# Shaping a nanobody against an Actinomadura carrier domain

The starting design is a 123-residue nanobody that sits against a largely helical surface of its target, a carrier domain-containing protein from Actinomadura.

Target sequence: MKLFRGRDTRGRVLSLLAKSQPGLSASGLRGDQRLQEDLGLDSLSVVAVAVRLHEELGVDLAALAERAPSVVTVDDLVKTVESLTDGAE

Starting design: QVQLVESGGGLVQAGGSLRLSCAASGSISVIAEAGWYRQAPGKERELVAAIDFFSWTKYADSVKGRFTISRDNAKNTVYLQMNSLKPEDTAVYYCNFDLLYLRGGRGEFHDYWGKGTPVTVSS

This is the structural model for those sequences.
């Protein structure tokens, strides 16, 4: 079974974000873009992304929720997910 | 078993402020979204403010700039700061939590409502 692990965490997070909004592509996302103000994510999209992060990357949602107020940009999300997945190695 | 306990309602003069609190009792998972709704006599219940998993907020137009919703995940509590109150804000205020549970890696949502707390704004 092929496993997509932490070495590609950024790519996987960007792919999940791109799927959350029509017209976004992973290649068009920049780390400094704000999730709400620049990318237009709404509450349904952000919960869907969070559930997908749990399902695909094993992210603990309680831990993510504790970090969520500090997650503003694409890079904030990527770094948060990396810390919640790479710290487990 | 989850119960939502509301506090902070009451009588206040126009121009005054109140802070509503809604705390979940019991063991809960993650608050996916929480909101405050209100219902005045003879009117339908309406959304006042909502806050989601990432603490992003939404407000009814009639309260923007006057009301602020916030959450404290460590206390499983959501707040509504109501400033510059007007008589038309008079209503029973209800909190709602939409809780996300992960069962076997799947997300299940369960919503809960408070019993309501009356707010009266006198002119």
């Amino acid at each position: 079974m092929k496993l997509f692990r932490g070495r590609d965490t950024r790519g996987r997070v960007l792919s999940l974000l791109a799927k959350s909004q029509p017209g976004l592509s992973a290649s068009g996302l920049r780390g400094d873009q704000r999730l709400q103000e620049d990318l237009g994510l709404d509450s349904l999209s952000v919960v869907a992304v969070a559930v997908r992060l749990h399902e695909e990357l094993g992210v603990d949602l309680a831990a993510l929720a504790e970090r969520a107020p500090s997650v503003v940009t694409v890079d904030d999300l990527v770094k948060t997910v990396e810390s919640l997945t790479d710290g487990a190695e | 078993q989850v119960q939502l306990v509301e506090s902070g309602g009451g009588l206040v003069q126009a121009g005054g402020s109140l802070r509503l609190s809604c705390a979940a009792s019991g063991s809960i998972s993650v608050i996916a979204e929480a909101g405050w709704y209100r219902q005045a006599p003879g009117k339908e219940r309406e959304l006042v403010a909502a806050i989601d998993f990432f603490s992003w907020t939404k407000y009814a137009d009639s309260v923007k700039g006057r009301f602020t919703i916030s959450r404290d995940n460590a206390k499983n509590t959501v707040y509504l700061q109501m400033n510059s109150l007007k008589p038309e804000d008079t209503a029973v205020y209800y909190c709602n939590f939409d809780l996300l549970y992960l069962r076997g890696g799947r997300g299940e949502f369960h919503d809960y409502w408070g019993k309501g707390t009356p707010v009266t704004v006198s002119s």

All structures and outcomes here are computed predictions, and no binding has been measured. Numbering runs sequentially along each chain, without an antibody scheme, and residues belong to the binder unless marked as the target's.

In the CDR2 loop, Asp52 hydrogen-bonds to target Ser43, while Phe53, Phe54 and Trp56 cover a mostly nonpolar patch including target Leu35, Val46, Ala50 and Leu64. Val30 in CDR1 and Leu102 in CDR3 meet target Leu61, and Phe109 rests on target Val47. Each round starts from the baseline, the best design so far.

## Round 1

Is phenylalanine 54 to leucine a gain, a loss or neutral for binding?

Result: A predicted loss. Phe54 lies against target Leu35, Val46, Ala68 and Val71, whereas the variant cannot be placed reliably. The smaller leucine may cover too little of this patch to anchor the starting design, which remains the baseline.

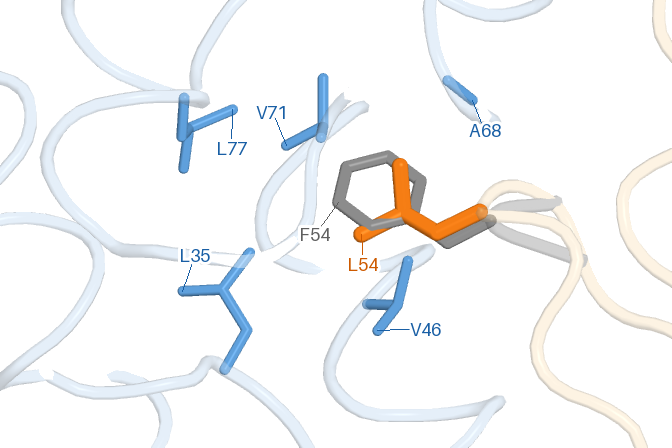
Phenylalanine 54 (gray) to leucine (orange), with target Leu35, Val46, Ala68 and Val71 in blue. Dashes in these pictures mark polar contacts in a single prediction; only those that persist from model to model count as bonds in the text.

## Round 2

True or false: would aspartate 52 to asparagine with phenylalanine 53 to tyrosine boost affinity?

Result: True, predicted affinity goes up. Asn52 preserves the hydrogen bond to target Ser43. Tyr53 keeps the ring's packing and adds hydrogen bonds to the backbone of target Leu61 and Ala65. Its hydroxyl plausibly helps, though this round cannot separate the substitutions. Both join the baseline.

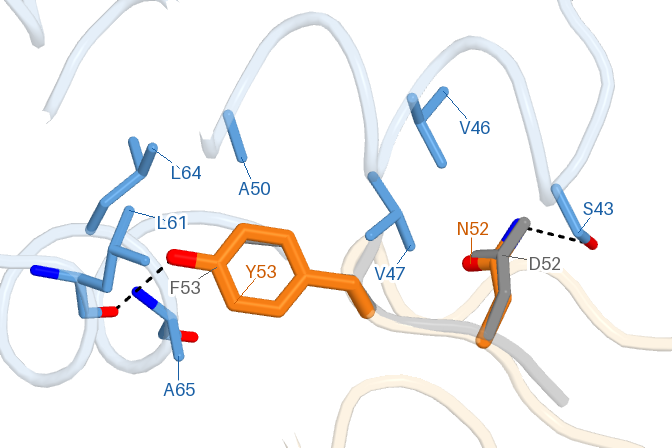
Aspartate 52 to asparagine and phenylalanine 53 to tyrosine, near target Ser43, Leu61 and Ala65.

## Round 3

What does tyrosine 53 to threonine do to binding?

Result: It severely impairs modelled binding. No dependable pose emerges, probably because threonine is too short to replace the ring against target Ala50, Leu64 and Ala65. Tyr53 stays.

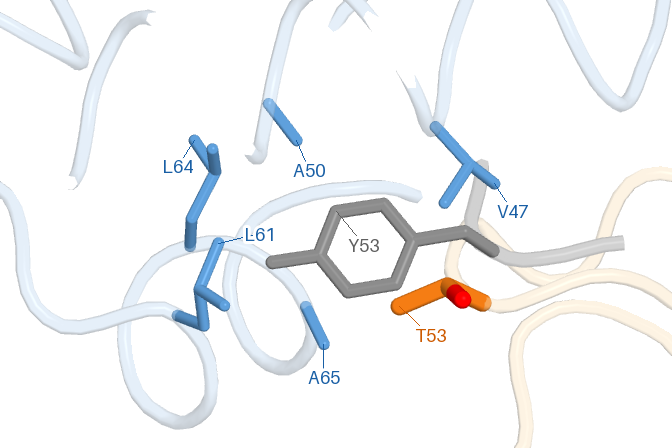
Tyrosine 53 to threonine, beside target Ala50, Leu64 and Ala65.

## Round 4

Would phenylalanine 54 to tryptophan with glycine 105 to glutamine disrupt binding?

Result: Yes, predicted binding weakens. Trp54 gives up target Leu35 but reaches target Leu64 and Leu77 and hydrogen-bonds to the backbone of target Val46. Position 105 only grazes the target either way. These contacts do not readily explain the loss, and neither substitution is kept.

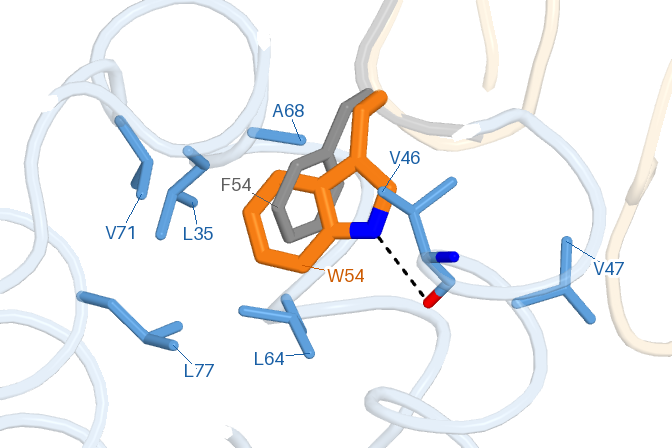
Phenylalanine 54 to tryptophan, among target Leu35, Val46, Leu64 and Leu77.

## Round 5

What would you expect leucine 102 to tyrosine with arginine 106 to lysine to do to binding strength?

Result: Probably nothing, as the prediction is about level. Tyr102 retains target His54 and Leu61 and adds a hydrogen bond to target Glu55, while position 106 loses its faint contact there. The new bond may merely replace one with water. The baseline stands.

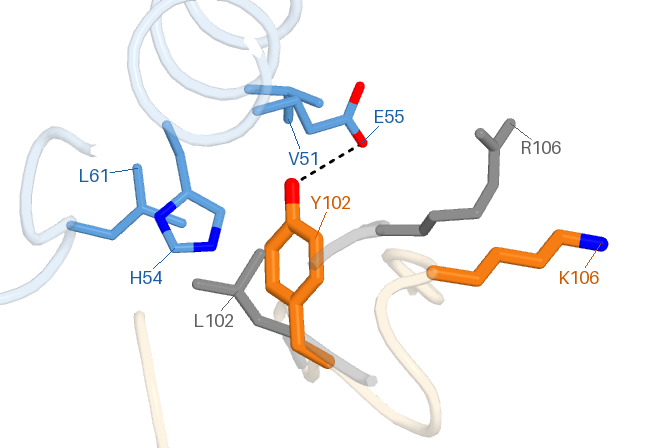
Leucine 102 to tyrosine and arginine 106 to lysine, near target His54, Glu55 and Leu61.

## Round 6

Does binding rise after alanine 32 to valine?

Result: Yes, computed binding rises. Alanine touches target Val47, and the branched valine reaches target Ser43 too, apparently filling spare room. Val30 and Tyr53 also settle against target Val47, although some contacts go, including the Tyr53 hydrogen bond to target Ala65. Val32 is carried forward.

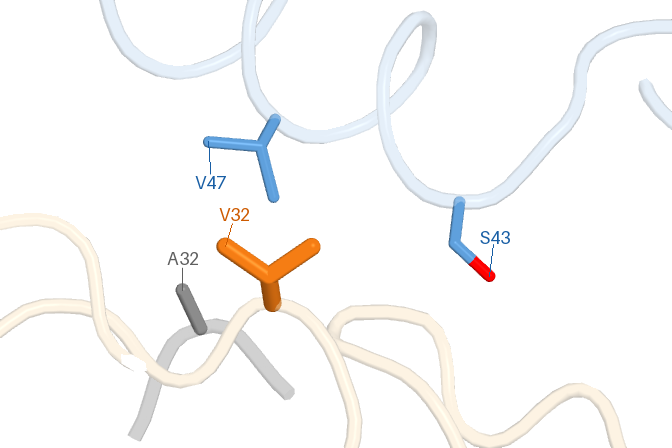
Alanine 32 to valine, beside target Ser43 and Val47.

## Round 7

How would you label serine 55 to lysine with leucine 100 to aspartate: gain, loss or neutral?

Result: A large predicted loss. Ser55 skims target Pro69 and Leu100 skims target Val47 and Val51, but the variant finds no convincing placement. A carboxylate beside those nonpolar valines could be costly, though the lysine may contribute. Both are dropped.

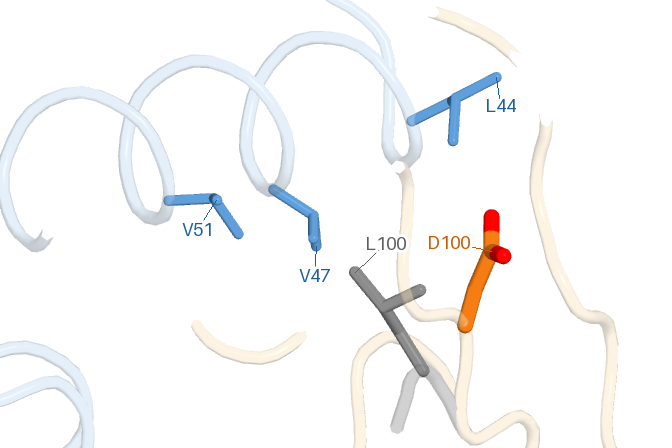
Leucine 100 to aspartate, overlaid on the baseline pose near target Leu44, Val47 and Val51.

## Round 8

True or false: would glutamate 33 to histidine with phenylalanine 54 to methionine raise affinity?

Result: False; predicted affinity falls sharply. His33 loses glutamate's hydrogen bond to target Ser43, and the flexible Met54 lacks the ring's contacts with target Leu35 and Leu64. Either loss could matter, and the baseline is unchanged.

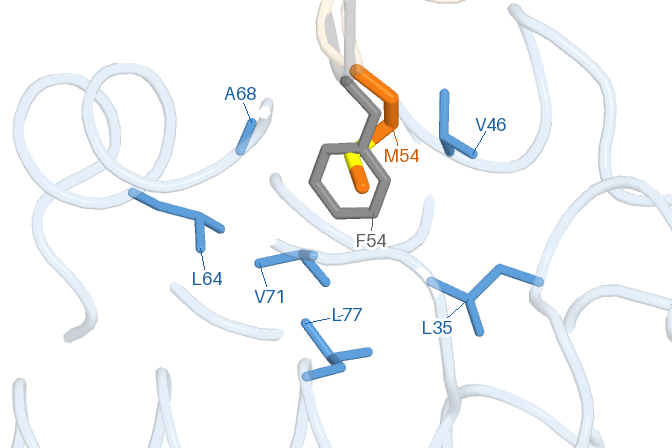
Phenylalanine 54 to methionine, among target Leu35, Val46, Leu64 and Ala68.

## Round 9

What does phenylalanine 54 to leucine with glycine 107 to arginine do to binding?

Result: It greatly enhances predicted binding. Gly107 has no lasting contact, whereas Arg107 lies on target Val51 and forms a salt bridge with target Glu55, despite the nearby positive charge of target Arg52. Leu54 retains only target Val46 and Ala68. Since leucine alone hurts in round 1, arginine is the likelier source of the gain. Both enter the baseline.

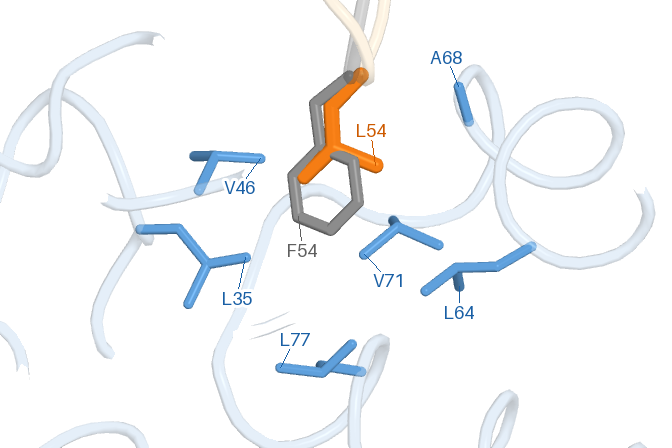
Phenylalanine 54 to leucine, with target Leu35, Val46, Ala68 and Val71.

## Round 10

Would leucine 54 to tyrosine with leucine 102 to histidine disrupt binding?

Result: Yes, modelled binding is badly disrupted. The leucines cover target Val46, Ala68 and Val51, and the variant has no trustworthy pose. More polar rings may suit these surfaces poorly, but their effects cannot be separated. Both leucines stay.

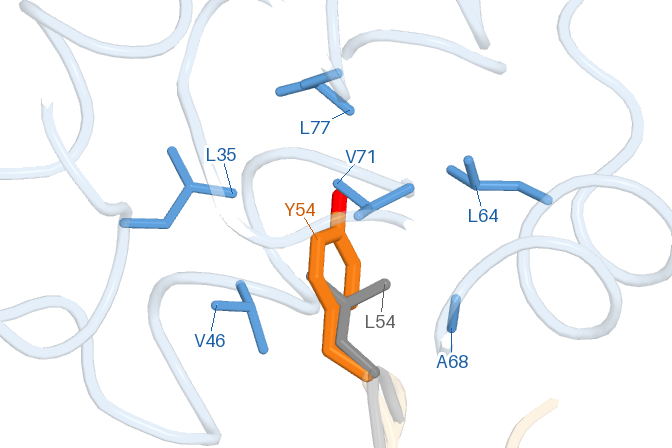
Leucine 54 to tyrosine, near target Val46, Ala68 and Val71.

## Round 11

What effect, if any, would you expect from isoleucine 31 to leucine with serine 55 to arginine?

Result: Probably none; computed binding is about the same. Leu31 brushes target Val47 and Arg55 rests on target Pro69, while Tyr53 loses its packing against target Leu61. These small changes may offset each other, and neither substitution is adopted.

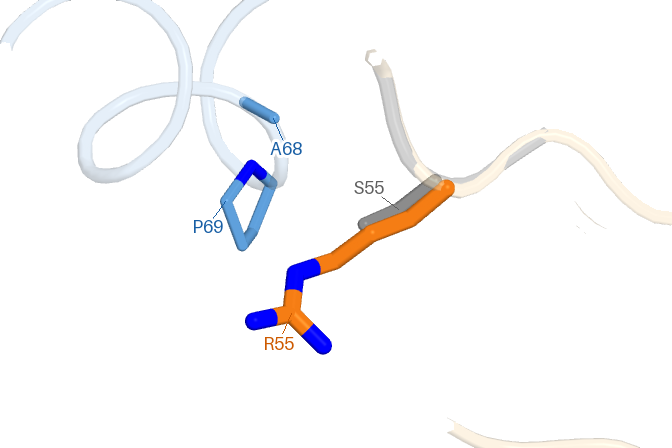
Serine 55 to arginine, beside target Ala68 and Pro69.

## Round 12

Does binding rise after valine 32 to alanine with tyrosine 53 to glutamate?

Result: No, it is predicted to fall steeply. The variant cannot be positioned with confidence. It reverses the gain of round 6 and puts a charge where a ring covers target Val46, Ala50 and Leu64, so both substitutions may hurt. The baseline holds.

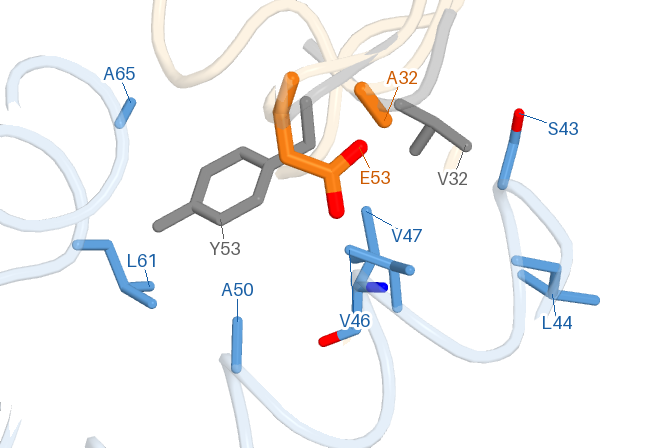
Valine 32 to alanine and tyrosine 53 to glutamate, overlaid on the baseline pose near target Ser43, Val47 and Ala50.

## Round 13

Is leucine 54 to valine with serine 55 to proline a gain, a loss or neutral?

Result: A large loss in predicted binding. No reliable pose appears. Valine may fall short of leucine's contacts with target Val46 and Ala68, or proline's constrained backbone may distort CDR2. Neither is kept.

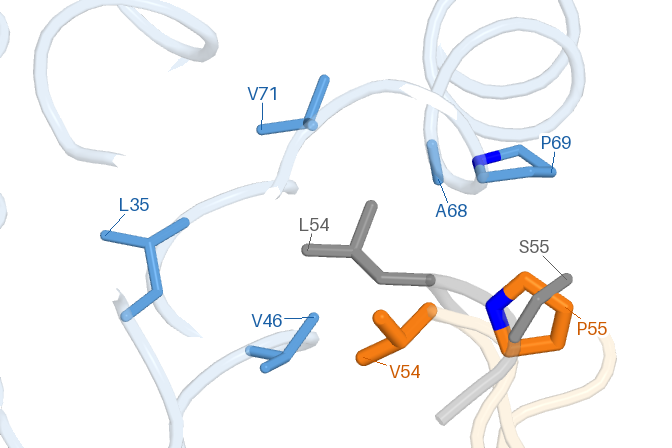
Leucine 54 to valine and serine 55 to proline, near target Val46, Ala68 and Pro69.

## Round 14

True or false: would tyrosine 53 to phenylalanine boost affinity?

Result: False; predicted affinity goes down. The ring keeps most of its packing but loses target Leu61, including the backbone hydrogen bond. This isolates the hydroxyl and supports its suspected role in round 2. Tyr53 remains.

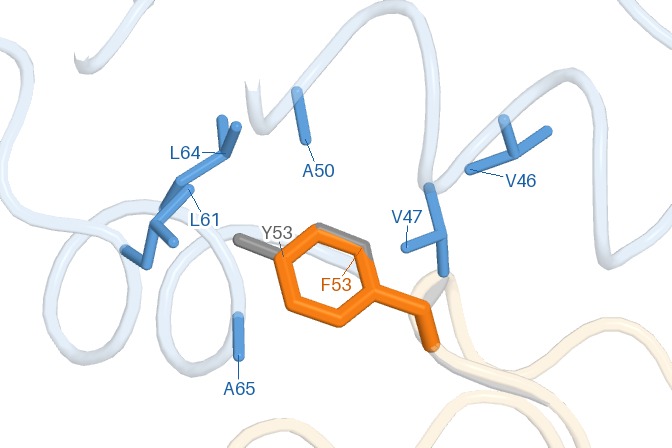
Tyrosine 53 to phenylalanine, among target Val47, Ala50, Leu61 and Leu64.

## Round 15

What does arginine 107 to tyrosine do to binding?

Result: It strongly impairs computed binding. Tyrosine still lies on target Val51, but a neutral hydrogen bond replaces the salt bridge to target Glu55. That suggests the charge matters, and Arg107 stays.

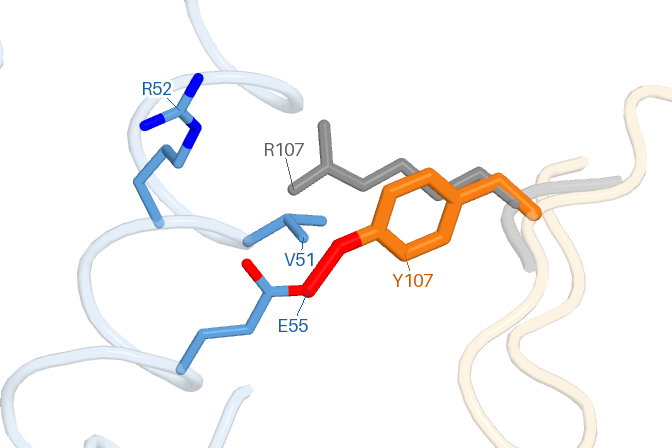
Arginine 107 to tyrosine, beside target Val51, Arg52 and Glu55.

## Round 16

Would alanine 34 to proline with tyrosine 53 to phenylalanine disrupt binding?

Result: Yes, predicted binding drops greatly. Phe53 loses target Val47 and Leu61, and both Val30 and Val32 shed contacts. Position 34 has no steady target contact in either form, so the larger loss than in round 14 suggests that proline disturbs CDR1 indirectly. Both are discarded.

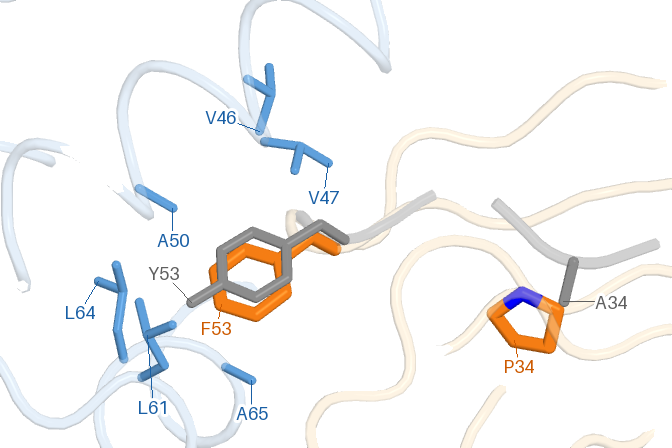
Alanine 34 to proline and tyrosine 53 to phenylalanine, with target Val47, Ala50 and Leu61.

## Round 17

What would you expect arginine 107 to leucine to do to binding strength?

Result: It is expected to weaken it greatly. The variant's placement is uncertain. Leucine could in principle cover target Val51, but it cannot pair with target Glu55, which probably explains the loss. The baseline keeps arginine.

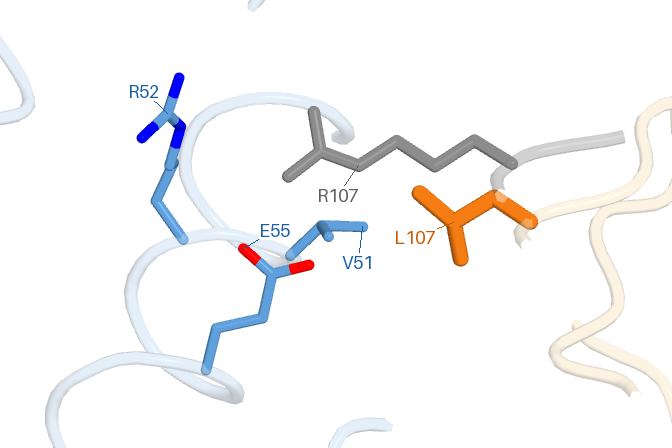
Arginine 107 to leucine, overlaid on the baseline pose beside target Val51, Arg52 and Glu55.

## Round 18

Does binding rise after isoleucine 31 to proline with leucine 102 to tyrosine?

Result: No, modelled binding falls a long way. Tyr102 adds contact with target His54 and a hydrogen bond to target Glu55, while Tyr53 loses packing on target Leu61. Tyr102 is tolerated in round 5, so suspicion falls on proline straining CDR1, though the contacts do not show this. Neither is retained.

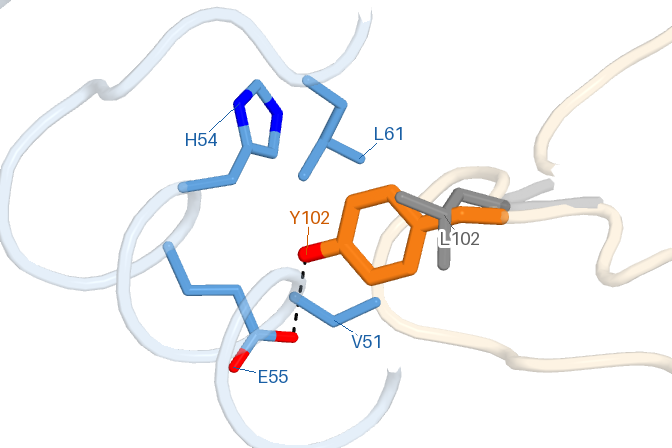
Leucine 102 to tyrosine, near target Val51, His54 and Glu55.

## Round 19

How would you label arginine 107 to histidine: gain, loss or neutral?

Result: A predicted loss. Histidine, shorter and mostly uncharged, hydrogen-bonds to target Glu55 but loses the salt bridge and the packing on target Val51. The contacts do not explain why it costs less than tyrosine. Arg107 stays.

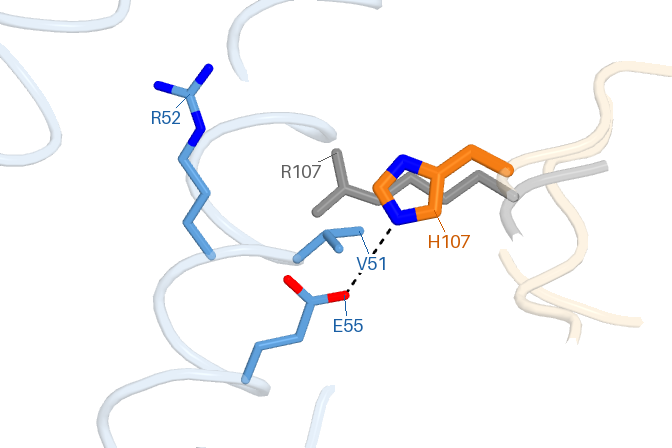
Arginine 107 to histidine, beside target Val51, Arg52 and Glu55.

## The best design

The round 9 design is the best, with far better predicted binding than the start. It carries alanine 32 to valine, aspartate 52 to asparagine, phenylalanine 53 to tyrosine, phenylalanine 54 to leucine and glycine 107 to arginine.

Final design: QVQLVESGGGLVQAGGSLRLSCAASGSISVIVEAGWYRQAPGKERELVAAINYLSWTKYADSVKGRFTISRDNAKNTVYLQMNSLKPEDTAVYYCNFDLLYLRGGRREFHDYWGKGTPVTVSS

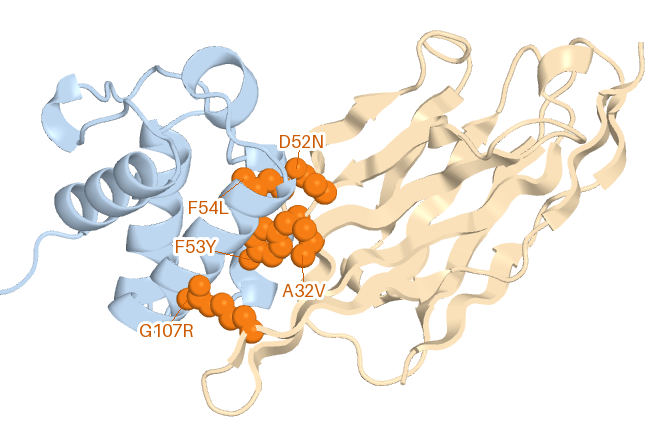
The final complex, with the target pale blue, the binder pale orange and the substituted side chains as orange spheres.

## What this target wants

The predictions favor nonpolar packing secured by well-placed polar groups. Position 53 does best with tyrosine, whose ring covers the patch around target Ala50 and Leu64 while its hydroxyl reaches the backbone of target Leu61. Position 107 favors arginine, long enough to cross target Val51 and charged to pair with target Glu55. At position 32, valine fits against target Ser43 and Val47 better than alanine.

Around these, polar Glu33 and Asn52 hydrogen-bond to target Ser43, and Val30, Leu54, Trp56, Leu102 and Phe109 supply hydrophobic cover. Leucine serves at position 54 alongside Arg107, but nothing shows that it beats phenylalanine.

The predictions disfavor removing the ring or hydroxyl at 53, or the positive charge at 107. Less certainly, because these substitutions come in pairs, they also argue against acidic side chains facing the nonpolar surface and prolines at 31, 34 or 55. Extra contacts alone do not ensure better predicted binding.